Biochemist: The starting design is a 78-residue minibinder against a DUF7689 domain-containing protein from Paenibacillus.

Target sequence: MNPNNRKKIKNGMISVFSAASVFFAVTAYAEQGGYAKPIEFYQSYVRSNVSYEINRNTYTSKYNCLAYVLGVRDYTIWPWGQNNPTSGEMTNVLKQFGYSPINNGSPNNPPKLVTYGTLNNVGHIGKVVEGTNNVTDSKWGAYELVKTYSLSPYTSSPGYGPAVQYYY

Starting binder: MFKPAPPERRAAMRAALDALDPDDPDLVERFARILAKYAESPVDILILYNRAQQSKPRLREETSFVGMFALVERIRAE

Computed backbone of the complex, before any changes:
């Protein structure tokens, strides 16, 4: 039996809207793009022993995981086109923004960024919530923002895979 | 944090870059020279390169974001 109710689920924009907020929300949906996903999708991506919170109704095609961590909200950024980078290629991009990779092993200091996948195929990136050492916050492509209570919260299939590289 | 240029300035740069001929044998150099003159931060270069490589695949085939950034910096040092 799937223990769906053990995971923290945060109701998104719908629960915050009053009548005036509904008019704003309708406008936002018309311009938003992207894809809301059922809870089962997020459950399949997150390891069963990891709590997470979905910020519902934040789905949009206007920015993705990489754009989010770089503070960009009006463009999706994946400069490798249809392919995923190696960890080295991702590191080379992140260095241009002042991030430094942490060599090998688990981080002894709180990192700022974490990438996921394999050394040869990085598919996702998240940021560590400031003031924590194990809470990650990420935009899932054109889907929603998710906060996960682990540095390595994802299943390998269908999820984003294990943490690959940490950054200060 | 990294701040992109104001939306109006980014739109003007985008228009100039979009106008480049995707088959120009000097495409990468011309793209880099517009960025060298007008981009205000590494994030501007990343946004504009990422957008343009979709319609101008030679930007991805002949260089990369890191290659473009290095070329922009080399041009600025002239």
């Amino acid at each position: 039996m799937n223990p769906n109710n053990r995971k923290k689920i945060k109701n998104g924009m719908i629960s915050v809207f009053s009548a005036a907020s509904v008019f704003f929300a309708v406008t936002a949906y018309a311009e938003q793009g992207g894809y809301a996903k059922p809870i089962e999708f997020y459950q399949s991506y997150v390891r069963s022993n990891v709590s997470y919170e979905i910020n519902r109704n934040t789905y949009t095609s206007k920015y993705n995981c990489l754009a989010y961590v770089l503070g960009v909200r009006d463009y999706t950024i994946w400069p490798w086109g249809q392919n995923n980078p190696t960890s080295g290629e991702m590191t080379n991009v992140l260095k241009q923004f002042g991030y430094s990779p942490i060599n090998n092993g688990s981080p002894n200091n709180p990192p700022k960024l974490v990438t996921y996948g394999t050394l040869n195929n990085v598919g996702h990136i998240g940021k560590v919530v400031e003031g924590t050492n194990n809470v990650t916050d990420s935009k899932w492509g054109a889907y929603e923002l998710v906060k996960t209570y682990s540095l390595s919260p994802y299943t390998s299939s269908p999820g984003y895979g294990p943490a690959v590289q940490y950054y200060y | 944090m990294f701040k992109p240029a104001p939306p109006e300035r980014r739109a003007a740069m985008r228009a100039a870059l979009d106008a480049l001929d995707p088959d120009d044998p000097d495409l990468v150099e011309r793209f880099a020279r517009i960025l060298a003159k007008y981009a205000e931060s590494p994030v501007d270069i990343l946004i504009l390169y990422n957008r343009a490589q979709q319609s101008k695949p030679r930007l991805r085939e002949e260089t990369s974001f890191v290659g473009m950034f290095a070329l922009v910096e080399r041009i600025r040092a002239e």

How does it sit?

Structural biologist: The structures and binding outcomes here are all computed predictions, not measurements. The binder's third helix carries much of the interface, laying P42, V43, L46, I47, Y49 and N50 across the target's loop from V72 to P79 and its helical F97. The fifth helix meets target N92, V93, Q96 and F97, while the first reaches target D74 and Y75.

Biochemist: What does F65L do in the binder's fifth helix?

Structural biologist: F65 rests against target V93, Q96 and F97. The replacement is expected to leave affinity about the same. Leucine meets target P79 instead, perhaps trading one hydrophobic contact for another. F65 stays.

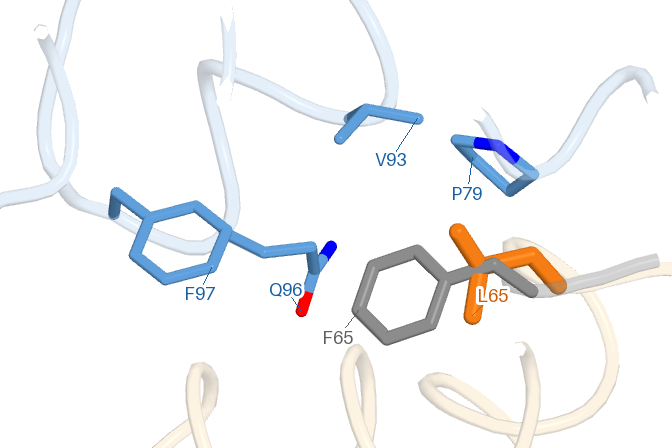
F65L, with the old side chain in gray, the new one in orange, and target P79, V93, Q96 and F97 in blue. Only one of the repeated predictions is pictured each time, with dashes for its possible hydrogen bonds; the description keeps to bonds found in a majority of the models.

Biochemist: And P42Y/Q53Y, in the third helix?

Structural biologist: P42 touches target F97, and Q53 grazes target W78, P79 and G81. The pair is predicted to weaken binding and is dropped. The mutant cannot be placed reliably, so crowding by either tyrosine is only a guess.

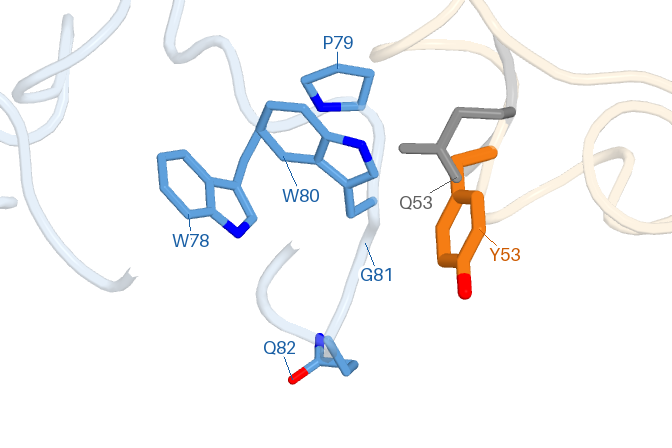
Q53Y beside target W78, P79, W80 and G81.

Biochemist: What about V43F/Q53T, in the same helix?

Structural biologist: V43 leans on target F97, while Q53 skims the target loop. Reduced affinity is expected, so the start remains the best design so far. The arrangement is too uncertain to show which replacement is responsible.

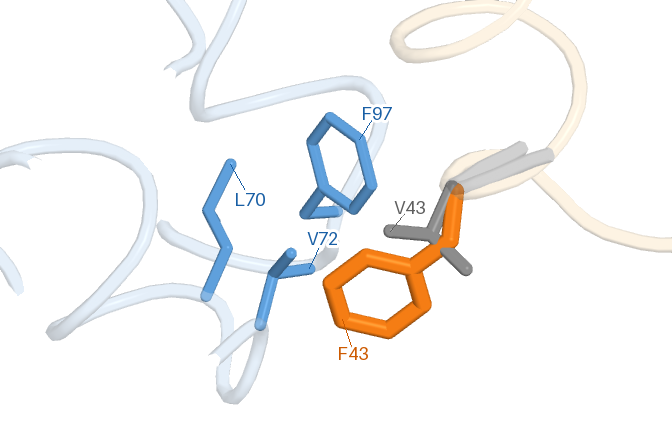
V43F with target L70, V72 and F97.

Biochemist: How does R60Q/V66T fare?

Structural biologist: R60, in the fourth helix, brushes target P79, W80 and G81, and V66, in the fifth, contacts target N92 and V93. Predicted binding hardly changes, and neither replacement is kept. Glutamine hydrogen-bonds to the backbone of target W80 while threonine makes looser contact than valine, so the effects may cancel.

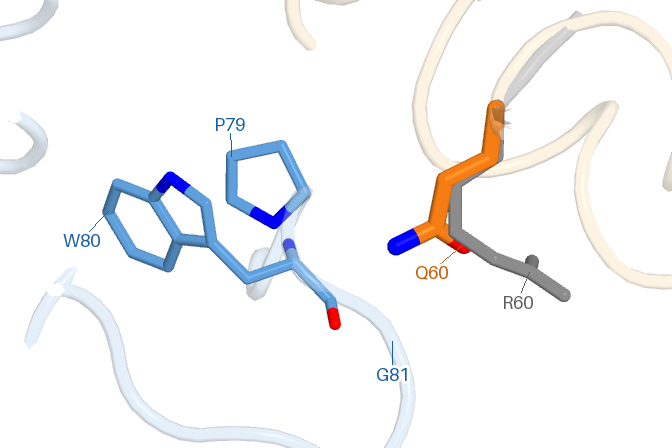
R60Q near target P79, W80 and G81, with the old binder overlaid on the new pose.

Biochemist: What about L46F alone?

Structural biologist: L46 sits centrally, reaching from the third helix to target I77, P79 and F97. Phenylalanine is predicted to weaken binding, so leucine stays. No dependable pose emerges, though the ring may be hard to accommodate among these particular neighbors.

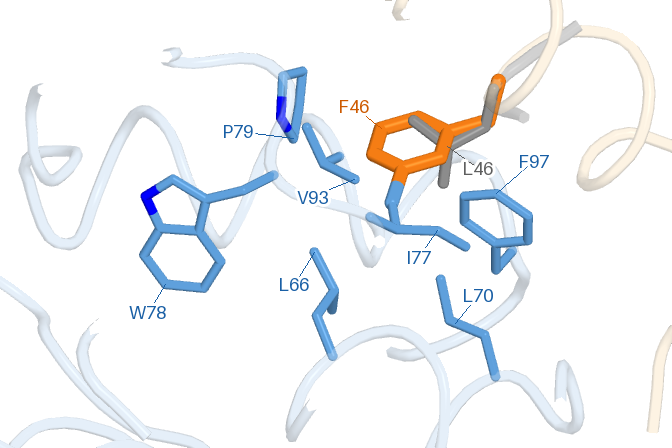
L46F among target L70, I77, P79, V93 and F97.

Biochemist: And N50T, one turn along?

Structural biologist: N50 hydrogen-bonds to the target backbone at T76 and W78 and touches I77. This replacement is expected to enhance affinity, making it the best design so far. Threonine gives up those bonds and nestles against target I77 and W78. Meanwhile, binder I47 reaches target I77, binder R51 meets target Y75, and binder Q53 bonds to the backbone of target P79. A shorter side chain may let the helix settle closer.

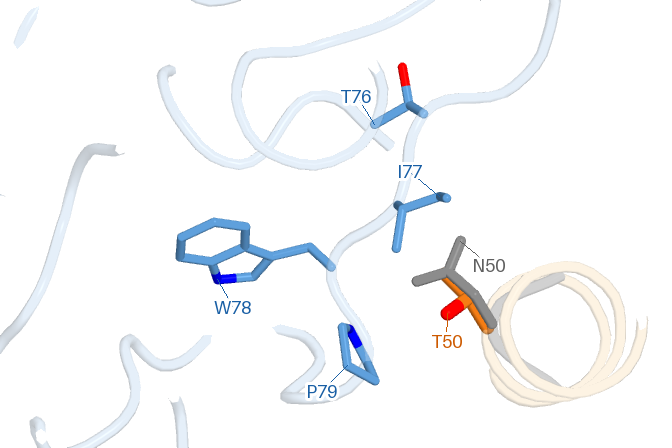
N50T beside target T76, I77, W78 and P79.

Biochemist: With T50 carried forward, what does I47M do?

Structural biologist: I47 lies against target V72, Y75 and I77. Methionine is expected to reduce affinity and is not kept. It touches the same residues, so the contacts offer no explanation. Possibly its flexible chain costs more to hold still.

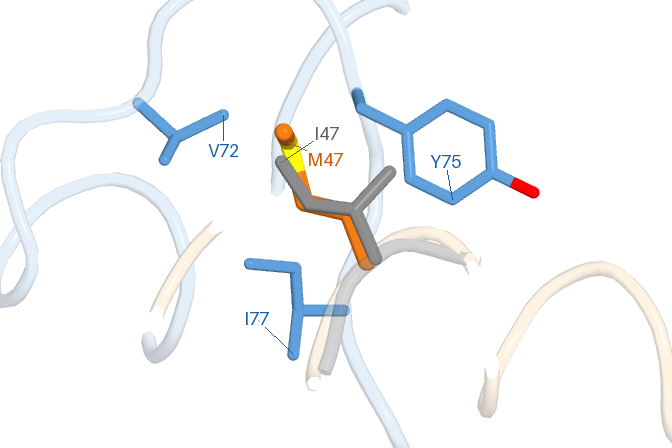
I47M with target V72, Y75 and I77.

Biochemist: What happens with F2H/S55L?

Structural biologist: F2, in the binder's opening loop, now just grazes target L70, and S55, in the third helix, has no lasting partner. The prediction is weaker binding, so both stay. Histidine meets target F97 and leucine finds no steady contact, but binder R51, Q53 and R60 lose interactions with the target loop. Those losses may outweigh the gains elsewhere.

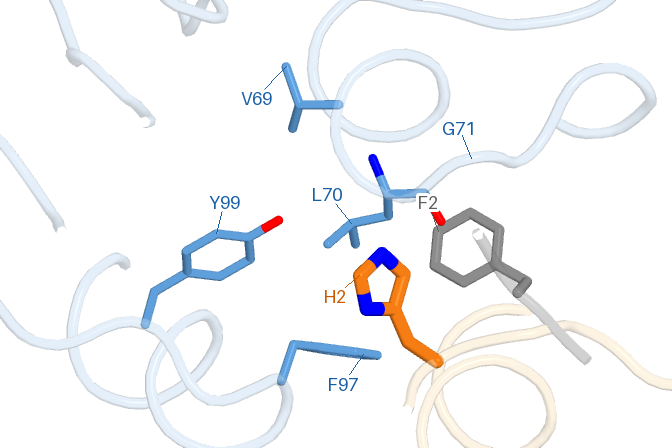
F2H near target L70, F97 and Y99, with the old binder overlaid on the new pose.

Biochemist: And F2V/V66F?

Structural biologist: F2 again starts at the edge of target L70, and V66 touches target N92. This mutant is predicted to weaken binding greatly and is discarded. Without a trustworthy pose, I cannot separate losing one ring from adding the other.

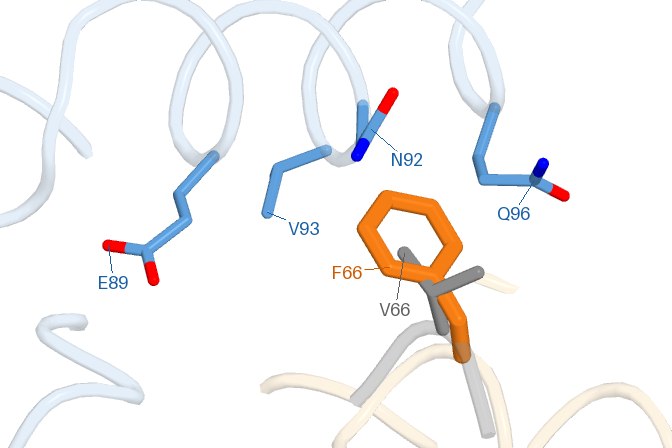
V66F beside target E89, N92, V93 and Q96.

Biochemist: What about R14I/L46F?

Structural biologist: R14, in the first helix, now lightly touches target Y75, while L46 meets target I77, P79 and F97. Expected affinity is about level with the best design so far, which stays in place. Isoleucine contacts target Y75, and phenylalanine leaves target I77 while adding V93 and Q96. The ring seems tolerable here, perhaps because of binder I14 or T50, both absent from the earlier L46F mutant.

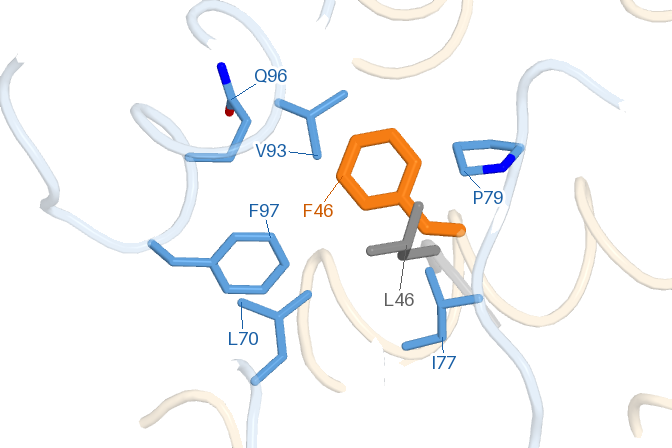
L46F with target I77, P79, V93, Q96 and F97.

Biochemist: How does P4R/R14E compare?

Structural biologist: P4, in the opening loop, makes no consistent contact, and R14 only brushes target Y75. Together the replacements are predicted to strengthen binding greatly, and both carry forward. R4 forms a salt bridge with target D74 and lies against Y75, while binder E14 and R51 hydrogen-bond to that tyrosine. Relocating the positive charge plausibly organizes this polar patch, though neither replacement can take sole credit.

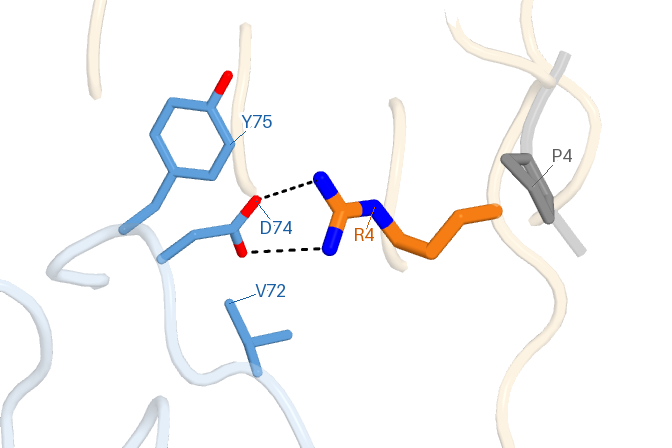
P4R near target V72, D74 and Y75.

Biochemist: What does T50L do on that background?

Structural biologist: T50 sits against target I77 and W78. A large reduction in affinity is expected, so threonine stays. Leucine contacts target Y75 and I77, while binder R4 loses its salt bridge and binder F2 loses contact with target L70 and F97. The extra bulk probably shifts the binder, consistent with limited room here.

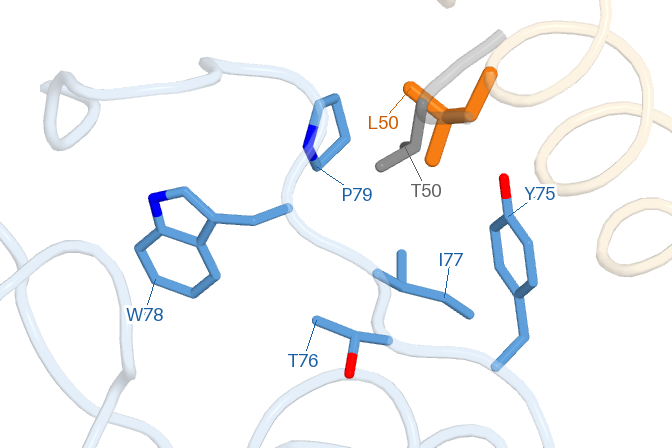
T50L beside target Y75, I77, W78 and P79.

Biochemist: And V43L/F69V?

Structural biologist: V43 touches target F97, and F69, in the fifth helix, rests on target Q96. The pair is expected to enhance affinity and becomes the best design so far. L43 spans target L70, V72 and F97, whereas V69 scarcely reaches target Q96. Leucine may fill that hydrophobic patch without phenylalanine's rigid bulk, but its effect is not isolated.

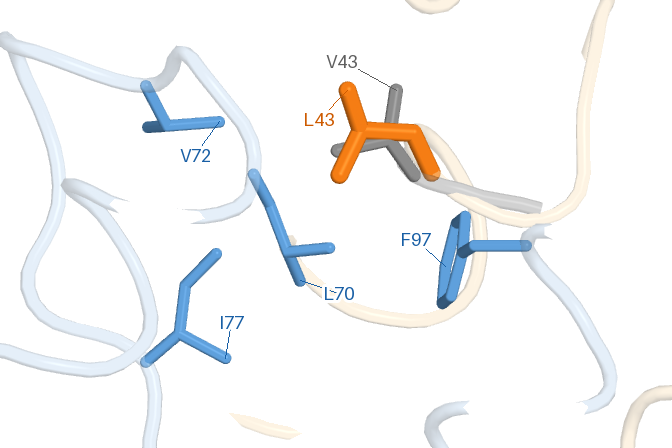
V43L among target L70, V72, I77 and F97.

Biochemist: What about R10Y/T50A/V69H?

Structural biologist: R10, in the first helix, forms a salt bridge with target D74. T50 contacts target I77 and W78, and V69 skims target Q96. Stronger binding is predicted, and all three replacements are kept. Y10 lies against target Y75, A50 fits against target I77 and P79, and H69 hydrogen-bonds to target Q96. Binder E14 and R51 also gain packing against target Y75. Enclosing that ring or seating the helix closer could explain the gain.

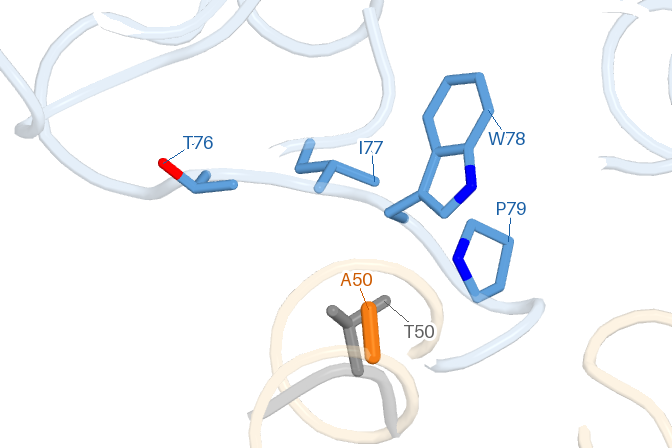
T50A with target T76, I77, W78 and P79.

Biochemist: How does R60W fare?

Structural biologist: R60 now lies along target W80 and G81. Tryptophan is predicted to leave binding essentially unchanged, so arginine stays. The ring contacts only target G81, suggesting that it finds no pocket to fill.

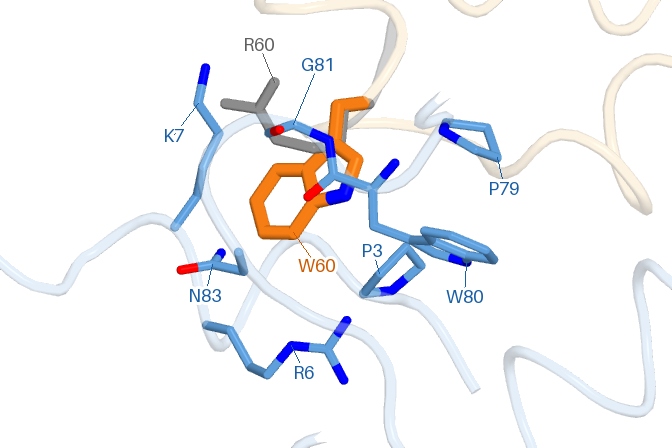
R60W near target P79, W80 and G81, with the old binder overlaid on the new pose.

Biochemist: What if H69V restores the valine?

Structural biologist: H69 has the hydrogen bond to target Q96. Little change in affinity is expected, and histidine remains. Valine hardly reaches that glutamine, so the bond seems dispensable. The triple mutant's gain therefore probably comes from R10Y, T50A or both.

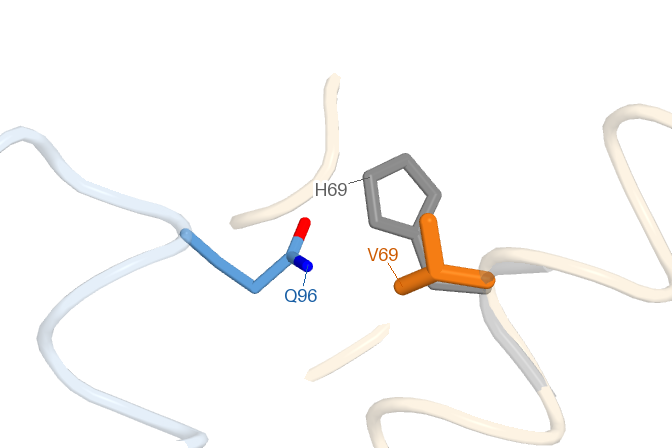
H69V beside target Q96.

Biochemist: And R60S/R76E?

Structural biologist: R60 meets target W80 and G81, while R76, in the fifth helix, has no stable target contact. Predicted binding is about the same, and neither replacement is adopted. Serine just brushes target P79 and glutamate stays unengaged, suggesting that neither arginine contributes much.

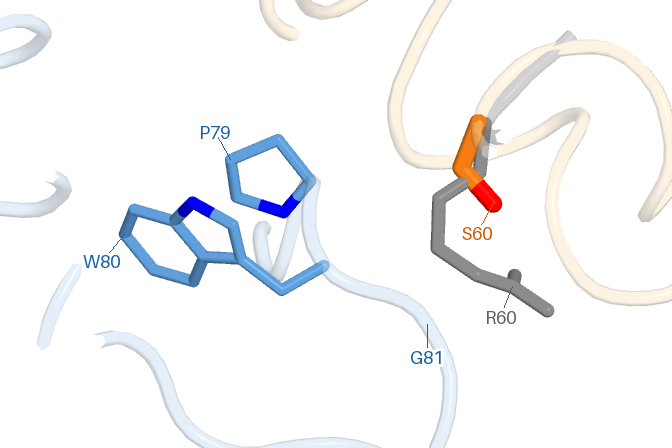
R60S with target P79, W80 and G81.

Biochemist: Which design comes out best overall?

Structural biologist: The one carrying P4R/R10Y/R14E/V43L/N50A/F69H relative to the start. Together these replacements are predicted to strengthen binding greatly, and the interface is modelled with confidence.

Final binder: MFKRAPPERYAAMEAALDALDPDDPDLVERFARILAKYAESPLDILILYARAQQSKPRLREETSFVGMHALVERIRAE

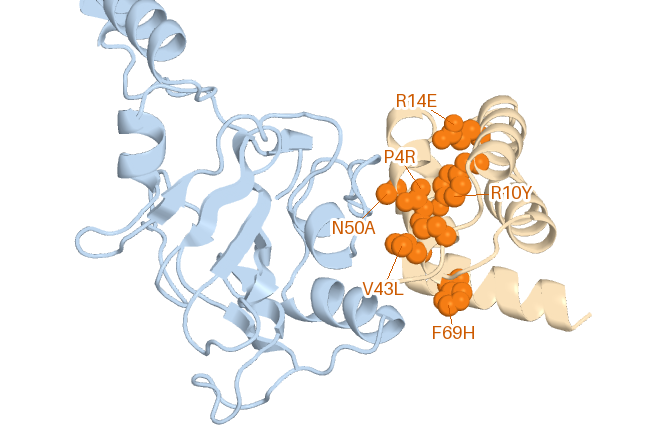
The whole final complex, with the target in pale blue, the binder in pale orange, and side chains that differ from the start as orange spheres.

Biochemist: So what does this target want from a binder?

Structural biologist: The predictions favor a hydrophobic helix face, with binder L43, L46 and I47 covering target L70, V72, I77, P79 and F97, and a small residue, alanine or threonine, at binder position 50. Beside that core, they favor binder R4 pairing with target D74, and binder Y10, E14 and R51 surrounding target Y75, although the evidence there comes from combined replacements. Binder positions 60, 65 and 69 appear more forgiving.

They argue most clearly against leucine's bulk at position 50, and also against methionine at 47. Phenylalanine at 46 depends on context and shows no advantage. Adding aromatic rings at 42, 43, 53 or 66, or removing the one at 2, also warrants caution, though each appears only in a double mutant predicted to bind more weakly.